A binder for this site on MraZ, a transcriptional regulator from Eubacteriaceae, faced a problem of mixed chemistry. The largely helical surface combined phenylalanines and leucines, which favor burial away from water, with aspartates and arginines, which are costly to bury without a polar partner.

Target sequence: MADYVLGEYSYAVDNKGRVIIPPKFRDFLGESFIITKGLDGCLFVFPKNEWQLFEKKLMELPLADRDARMFTRFFFAGAAECTLDKQGRVMLPAVLRQFADLQKTAVVVGVTNRIEIWDEAKWQSCTDIDATDFADRMAALGI

Starting binder, a 65-residue minibinder: SEEEEEETEEEREARRRVFSIGFTLMMDGDEPITDERIERIAKKFPSEEAREIARRILRIMRRAQ

The predicted pose of the binder on its target:
Amino acid sequence: MADYVLGEYSYAVDNKGRVIIPPKFRDFLGESFIITKGLDGCLFVFPKNEWQLFEKKLMELPLADRDARMFTRFFFAGAAECTLDKQGRVMLPAVLRQFADLQKTAVVVGVTNRIEIWDEAKWQSCTDIDATDFADRMAALGI
Amino acid sequence: SEEEEEETEEEREARRRVFSIGFTLMMDGDEPITDERIERIAKKFPSEEAREIARRILRIMRRAQ
Repeated sequence: MADYVLGEYSYAVDNKGRVIIPPKFRDFLGESFIITKGLDGCLFVFPKNEWQLFEKKLMELPLADRDARMFTRFFFAGAAECTLDKQGRVMLPAVLRQFADLQKTAVVVGVTNRIEIWDEAKWQSCTDIDATDFADRMAALGI
Repeated sequence: SEEEEEETEEEREARRRVFSIGFTLMMDGDEPITDERIERIAKKFPSEEAREIARRILRIMRRAQ
């Protein structure tokens, strides 16, 4: 069983809102998995074990705090349990497709512990490397 | 209340930035989110209001570490 995923693959979004998951990622996901809203306008895709770890961390946040509720609500409210069909496609719920602004082509990206699904144009914009922008983002992390 | 309803654009941007930073530290960080680390991160924000938002949120994310 694959422990993590790497790489990016482009697939058409079909007329029912289905996207192929790369064969290399399918053992990582298992029979069913969770898709939710991601940061930067993508979708996060978690195998159930990774979702359970993430869910546990979210539930440790102090729910009396408004910011904690905003953060947890962002991920929980849109979460959907999904499966692959026989052709390795997932049907993306309409709310999630709308959130990610998916057009004709999606990019499916392995980011070790999760998969991300991006609109192709947004992915290209997000990965346009400006050395100054990248350095600023690393500095914000305290690196 | 009225005092809590009007955030500036700068404050909204700070919240978005620090949610992303906090997610990264919570999910991929090996090191604890110490007060020193919080202060280093907060110093990169442009105003004292933005810095306080960053500190608050990072202290919250520390609870999930």

All structures and binding effects described here were inferred by computation, and none was observed experimentally. Each step was compared with the reference, the best design up to that point, which was initially the starting binder.

## Step 1: Position 19

With p.Phe19Trp, computed binding went down. Binder Phe19, in helix 1, had rested against target Asp67 and Phe71, whereas tryptophan kept only Phe71. Binder Arg37 gained a hydrogen bond to the backbone of target Ala140, but binder Arg15 lost target Met70 and binder Ile57 lost target Asp67. The larger ring may have disturbed its neighbors in this setting, and it was not kept.

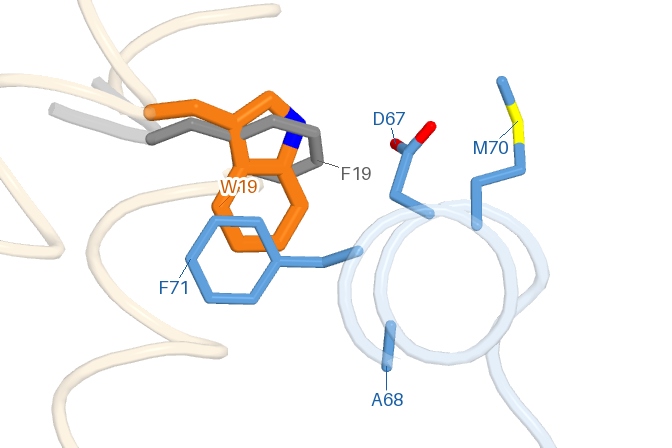
The p.Phe19Trp mutation beside target Asp67, Met70 and Phe71, with the old side chain gray, the new one orange and target residues blue. Dashes in these pictures mark polar contacts in a single prediction; some don't hold up in repeat predictions, and the text doesn't count them.

## Step 2: Helices 1 and 3

Predicted binding was much weaker for p.Phe19Tyr/p.Ile60Glu/p.Met61Tyr/p.Ala64Phe. In the reference, binder Phe19 and Met61 met target Phe71, binder Ile60 lay against target Pro62, Asp65 and Ala68, and binder Ala64 touched target Lys57 and Leu61. The variant could not be placed reliably and was discarded. An acid near target Asp65, buried hydroxyls or crowding at binder position 64 could each have contributed.

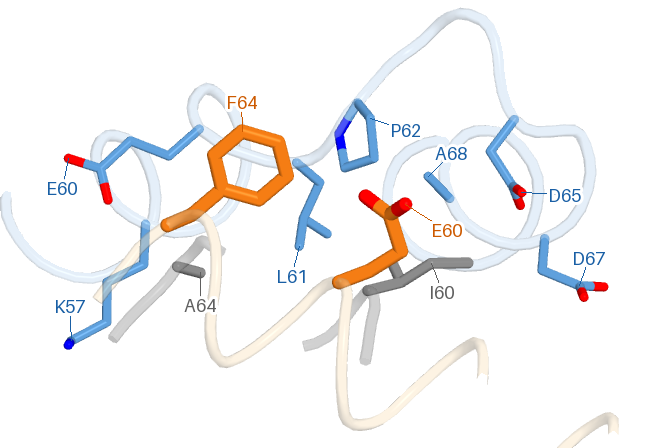
Mutations p.Ile60Glu/p.Ala64Phe, laid onto the earlier pose near target Lys57, Leu61, Pro62 and Asp65.

## Step 3: Position 41

The mutation p.Ile41Ala was predicted to diminish binding greatly. Binder Ile41, in helix 2, had only grazed target Ala140 and Leu141, yet the alanine variant had no dependable pose. Such marginal contacts did not explain the loss; the isoleucine may instead have supported the binder's own fold. It was retained.

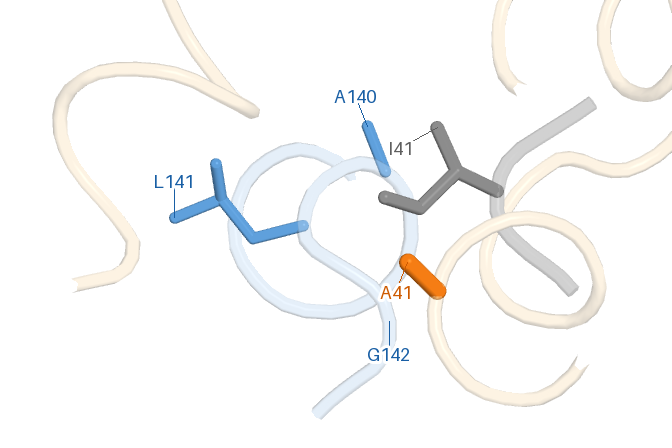
The p.Ile41Ala variant superimposed on the earlier pose, near target Ala140, Leu141 and Gly142.

## Step 4: Positions 20, 35, 60 and 61

Predicted affinity was much higher with p.Ser20Lys/p.Asp35Pro/p.Ile60Val/p.Met61Phe. Binder Ser20 had merely brushed target Leu39, while lysine packed against it and formed a salt bridge with target Asp40. This suited a side chain with a greasy stem and a charged tip. In helix 3, binder Phe61 kept methionine's contact with target Phe71 and added Leu61. Binder Val60 preserved isoleucine's contacts, and binder position 35, in helix 2, had no steady partner before or after.

Salt bridges also changed elsewhere: binder Arg63 gained target Asp65 as binder Arg56 lost it, and binder Arg15 lost target Asp67. No single mutation could be credited, and all four entered the new reference.

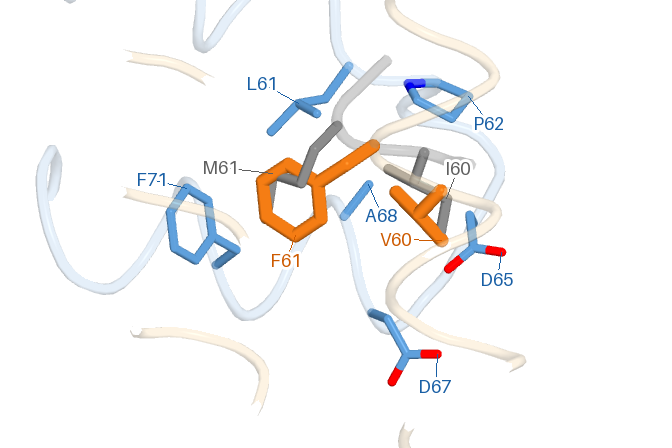
Mutations p.Ile60Val/p.Met61Phe beside target Leu61, Pro62, Ala68 and Phe71.

## Step 5: Position 19

On this reference, p.Phe19Trp made computed binding go up. Binder Phe19 now lay on target Met70 and Phe71, and tryptophan kept both while extending to Leu39 and Phe74. Binder Lys20 also gained a salt bridge with target Asp133, although binder Val60 lost touch with target Asp65.

The mutation that had lowered predicted binding in step 1 was therefore carried forward. The intervening changes had apparently positioned the broad indole ring to cover more hydrophobic surface, a reminder that a side chain's value depends on its surroundings.

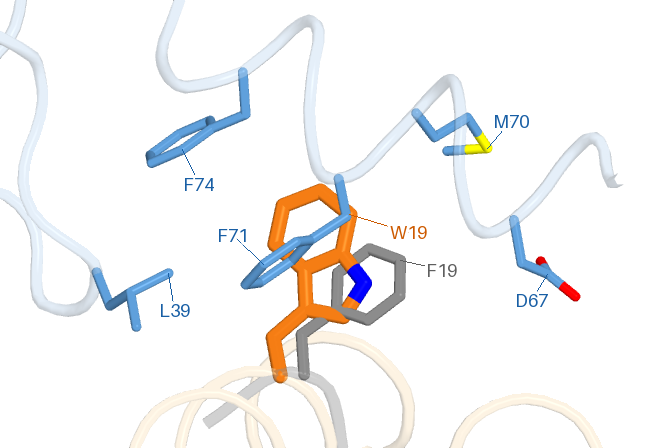
The p.Phe19Trp mutation among target Leu39, Met70, Phe71 and Phe74.

## Step 6: Position 41

With p.Ile41Ala on the updated reference, predicted binding was much weaker. Neither side chain held a steady target contact, but the pose shifted. Binder Arg17 and Ile21 lost target Asp136, and new contacts, including a salt bridge from binder Arg59 to target Asp65, evidently did not compensate. As in step 3, a structural role for the isoleucine seemed likely, and it stayed.

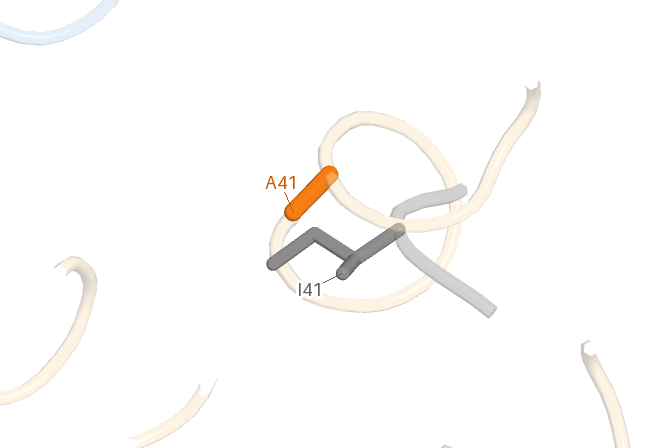
The p.Ile41Ala mutation, with the old binder laid onto the new pose and no target residue close enough to draw.

## Step 7: Positions 4, 24, 25 and 29

Computed binding went down sharply with p.Glu4Arg/p.Thr24Phe/p.Leu25Tyr/p.Gly29Trp. In helix 1, binder Thr24 had packed against target Arg137 and Leu141, and binder Leu25 against target Ala140. None of the new side chains, including those at loop positions 4 and 29, engaged the target steadily. Binder Trp19 also lost target Leu39 and Phe74. The added rings may have been too bulky for this edge of the site, and the set was dropped.

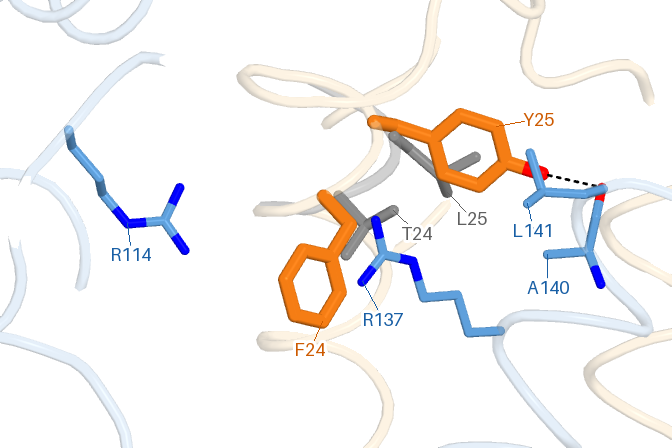
Mutations p.Thr24Phe/p.Leu25Tyr near target Arg137, Ala140 and Leu141.

## Step 8: Positions 15, 20, 23 and 29

The combination p.Arg15Glu/p.Lys20Tyr/p.Phe23Ile/p.Gly29His gave much lower predicted affinity. Binder Tyr20 still touched target Leu39 but lacked lysine's salt bridges to Asp40 and Asp133. Binder Ile23, in helix 1, kept target Leu39 and Phe44 and reached Phe75, but gave up Phe54, Phe71 and Arg114. The pose shifted, with binder position 15 moving from target Met70 to Phe74 and binder His29 making a backbone hydrogen bond to target Lys57. Lost charge pairing and a less well filled pocket were both plausible causes. The reference stood.

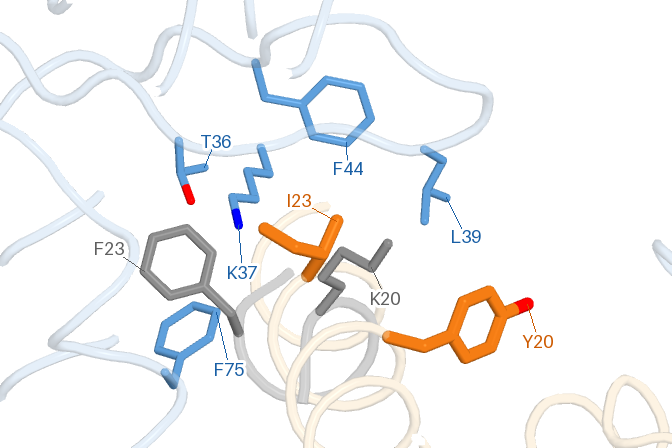
Mutations p.Phe23Ile/p.Lys20Tyr near target Leu39, Phe44 and Phe75, with the old binder laid onto the new pose.

## Step 9: Positions 17, 23, 56 and 60

For p.Arg17Lys/p.Phe23Tyr/p.Arg56Ile/p.Val60Leu, predicted binding was far weaker. Binder Arg17 and Arg56 had paired with target Asp136 and Asp67, respectively, and binder Val60 had sat against target Pro62 and Ala68. Isoleucine could not supply a charge, and tyrosine may have pushed a hydroxyl into the largely aromatic pocket around binder Phe23. With no trustworthy pose, these explanations remained conjecture, and nothing was kept.

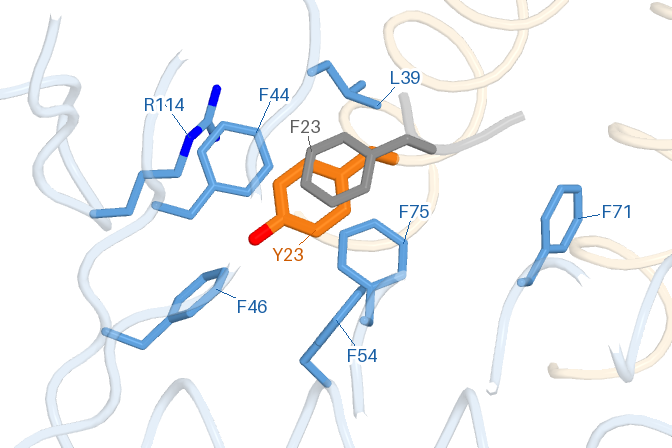
The p.Phe23Tyr mutation among target Leu39, Phe44, Phe54, Phe71 and Arg114.

## Step 10: Position 5

Computed binding was essentially unchanged by p.Glu5Pro. This binder loop position had no lasting target contact in either form, which probably explained its tolerance of a rigid proline. The reference kept glutamate.

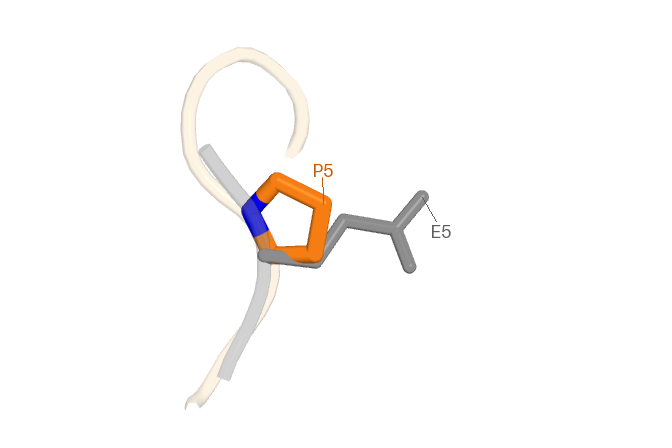
The p.Glu5Pro mutation, with no target residue near enough to show.

## Step 11: Positions 4, 21, 27 and 57

Together, p.Glu4Gln/p.Ile21Thr/p.Met27Leu/p.Ile57Leu were predicted to diminish binding severely. Binder Ile21 had packed against target Asp136, binder Met27 against target Phe54, and binder Ile57 against target Asp67, while binder Glu4 only skimmed target Arg66. The variant's placement was too uncertain to identify a cause. Even modest swaps alter branching and shape, which may have mattered here. The set was rejected.

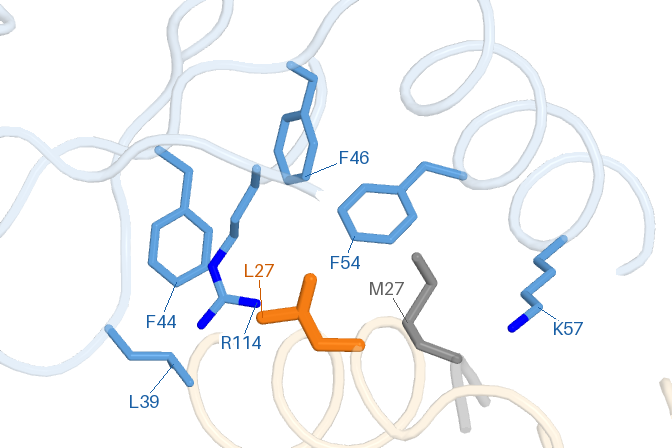
The p.Met27Leu mutation near target Phe44, Phe46 and Phe54.

## Step 12: Position 18

Predicted affinity was far lower with p.Val18Ala. Binder Val18, in helix 1, had no steady target partner, so direct contacts offered no explanation, and the variant lacked a reliable pose. Valine may have braced the helix against the rest of the binder, and it was retained.

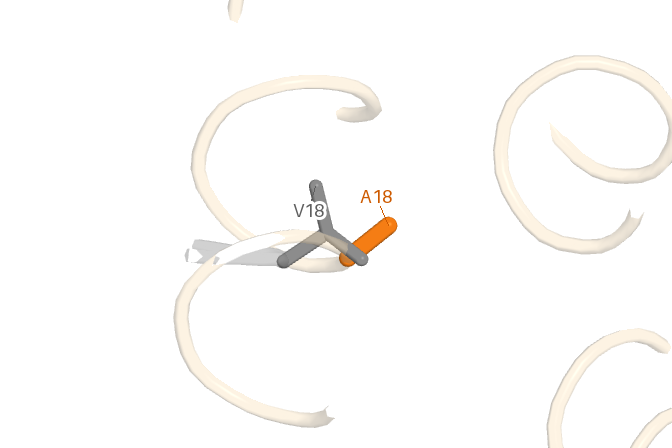
The p.Val18Ala mutation, with no target residue within drawing distance.

## Step 13: Position 4

The mutation p.Glu4Asp left predicted binding about level. The shorter acid gave up the binder loop's glancing contact with target Arg66, suggesting that this contact contributed little. The reference was unchanged.

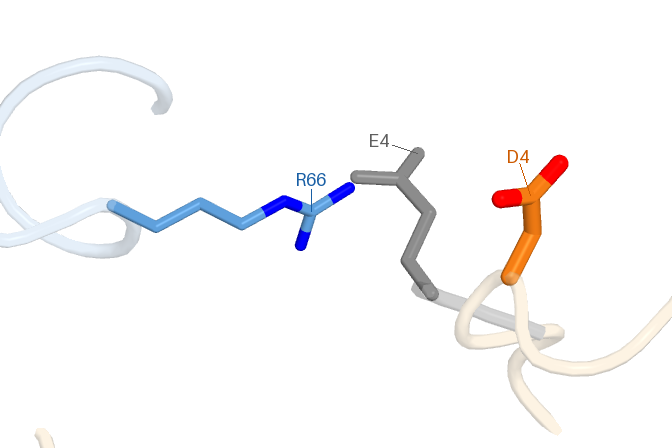
The p.Glu4Asp mutation near target Arg66.

## Step 14: Positions 17, 18, 25 and 63

With p.Arg17Leu/p.Val18Ala/p.Leu25Gln/p.Arg63Ala, computed binding went down steeply. The binder lost the salt bridges from Arg17 to target Asp136 and from Arg63 to target Asp65, along with Leu25's packing on target Ala140. None of the replacements made steady contact, and in the shifted pose binder Trp19 left target Leu39, Met70 and Phe74. Because p.Val18Ala alone had caused a large predicted loss, the cost of the missing bridges could not be judged. The variant was set aside.

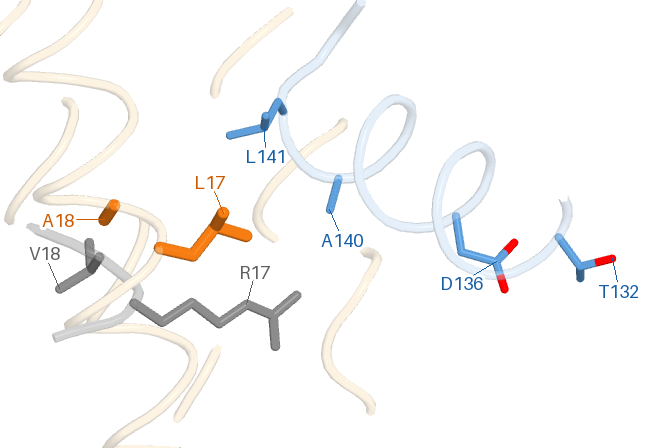
Mutations p.Arg17Leu/p.Val18Ala, shown with target Thr132, Asp136, Ala140 and Leu141.

## Step 15: Position 44

Predicted affinity stayed about the same with p.Lys44Leu. In helix 2, binder Lys44 had grazed target Ala139, and leucine lightly touched Ala135 and Asp136 as well. Binder Lys20 lost its packing against target Asp133. The position seemed too peripheral to reward a hydrophobic side chain, and lysine remained.

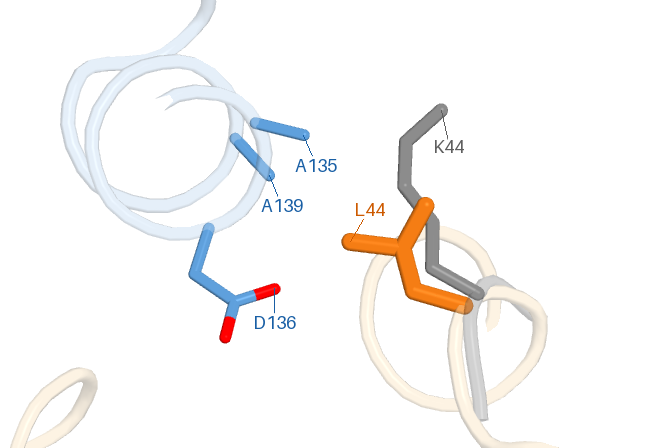
The p.Lys44Leu mutation beside target Ala135, Asp136 and Ala139.

## Step 16: Position 6

Computed binding scarcely moved with p.Glu6Gly. Neither residue engaged the target steadily, so this binder loop apparently needed no side chain here. The mutation was not adopted.

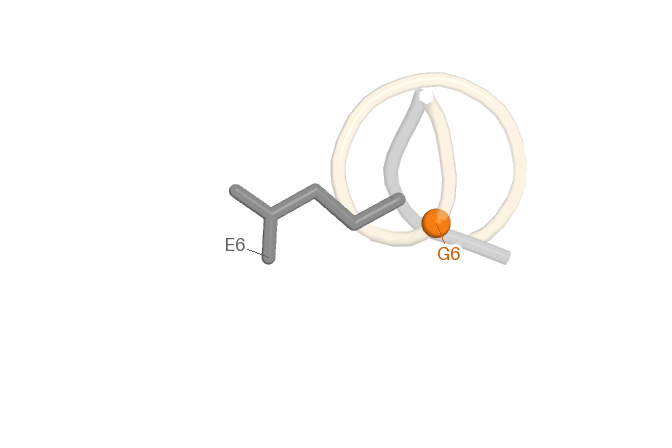
The p.Glu6Gly mutation, with no target residue close enough to appear.

## What the predictions favored

The best design was the reference from step 5, carrying p.Phe19Trp/p.Ser20Lys/p.Asp35Pro/p.Ile60Val/p.Met61Phe. Its modelled interface was confident, and its predicted binding was much stronger than the starting binder's.

Final sequence: SEEEEEETEEEREARRRVWKIGFTLMMDGDEPITPERIERIAKKFPSEEAREIARRILRVFRRAQ

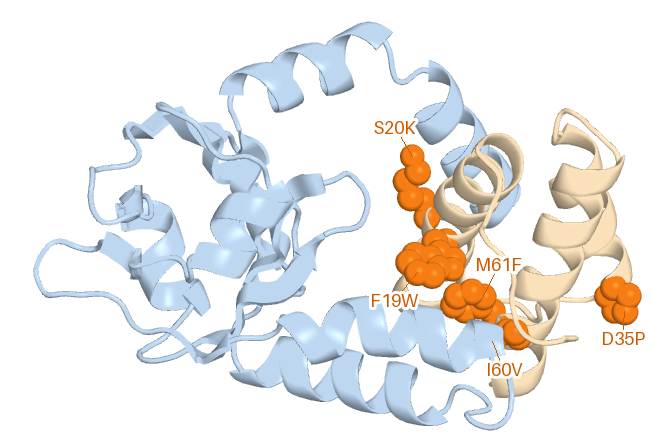
The whole final complex, with the target pale blue, the binder pale orange and side chains differing from the start as orange spheres.

The predictions favored a hydrophobic center built from binder Trp19, Phe23, Met26 and Phe61, all meeting target Phe71. Binder Phe23 also reached target Phe44 and Phe54, with binder Met26 and Met27 helping to cover the latter. Tryptophan was preferred at binder position 19 only after the mutations of step 4. Compact binder Val60 and Ala64 lay against target Pro62 and Leu61, respectively.

Around this center, the favored design paired long, basic side chains with the target's acids: binder Lys20 with Asp40 and Asp133, binder Arg17 with Asp136, binder Arg56 with Asp67, and binder Arg63 with Asp65.

Binder loop positions 4 to 6 and peripheral position 44 tolerated the single changes tried. The predictions argued against removing the binder's rim charges, replacing its Phe23 or adding bulky rings at its positions 24 and 25, although these were tested only in combinations. They argued most directly against trimming binder Val18 or Ile41 to alanine, as both appeared to need their larger hydrophobic side chains despite making little or no contact with the target.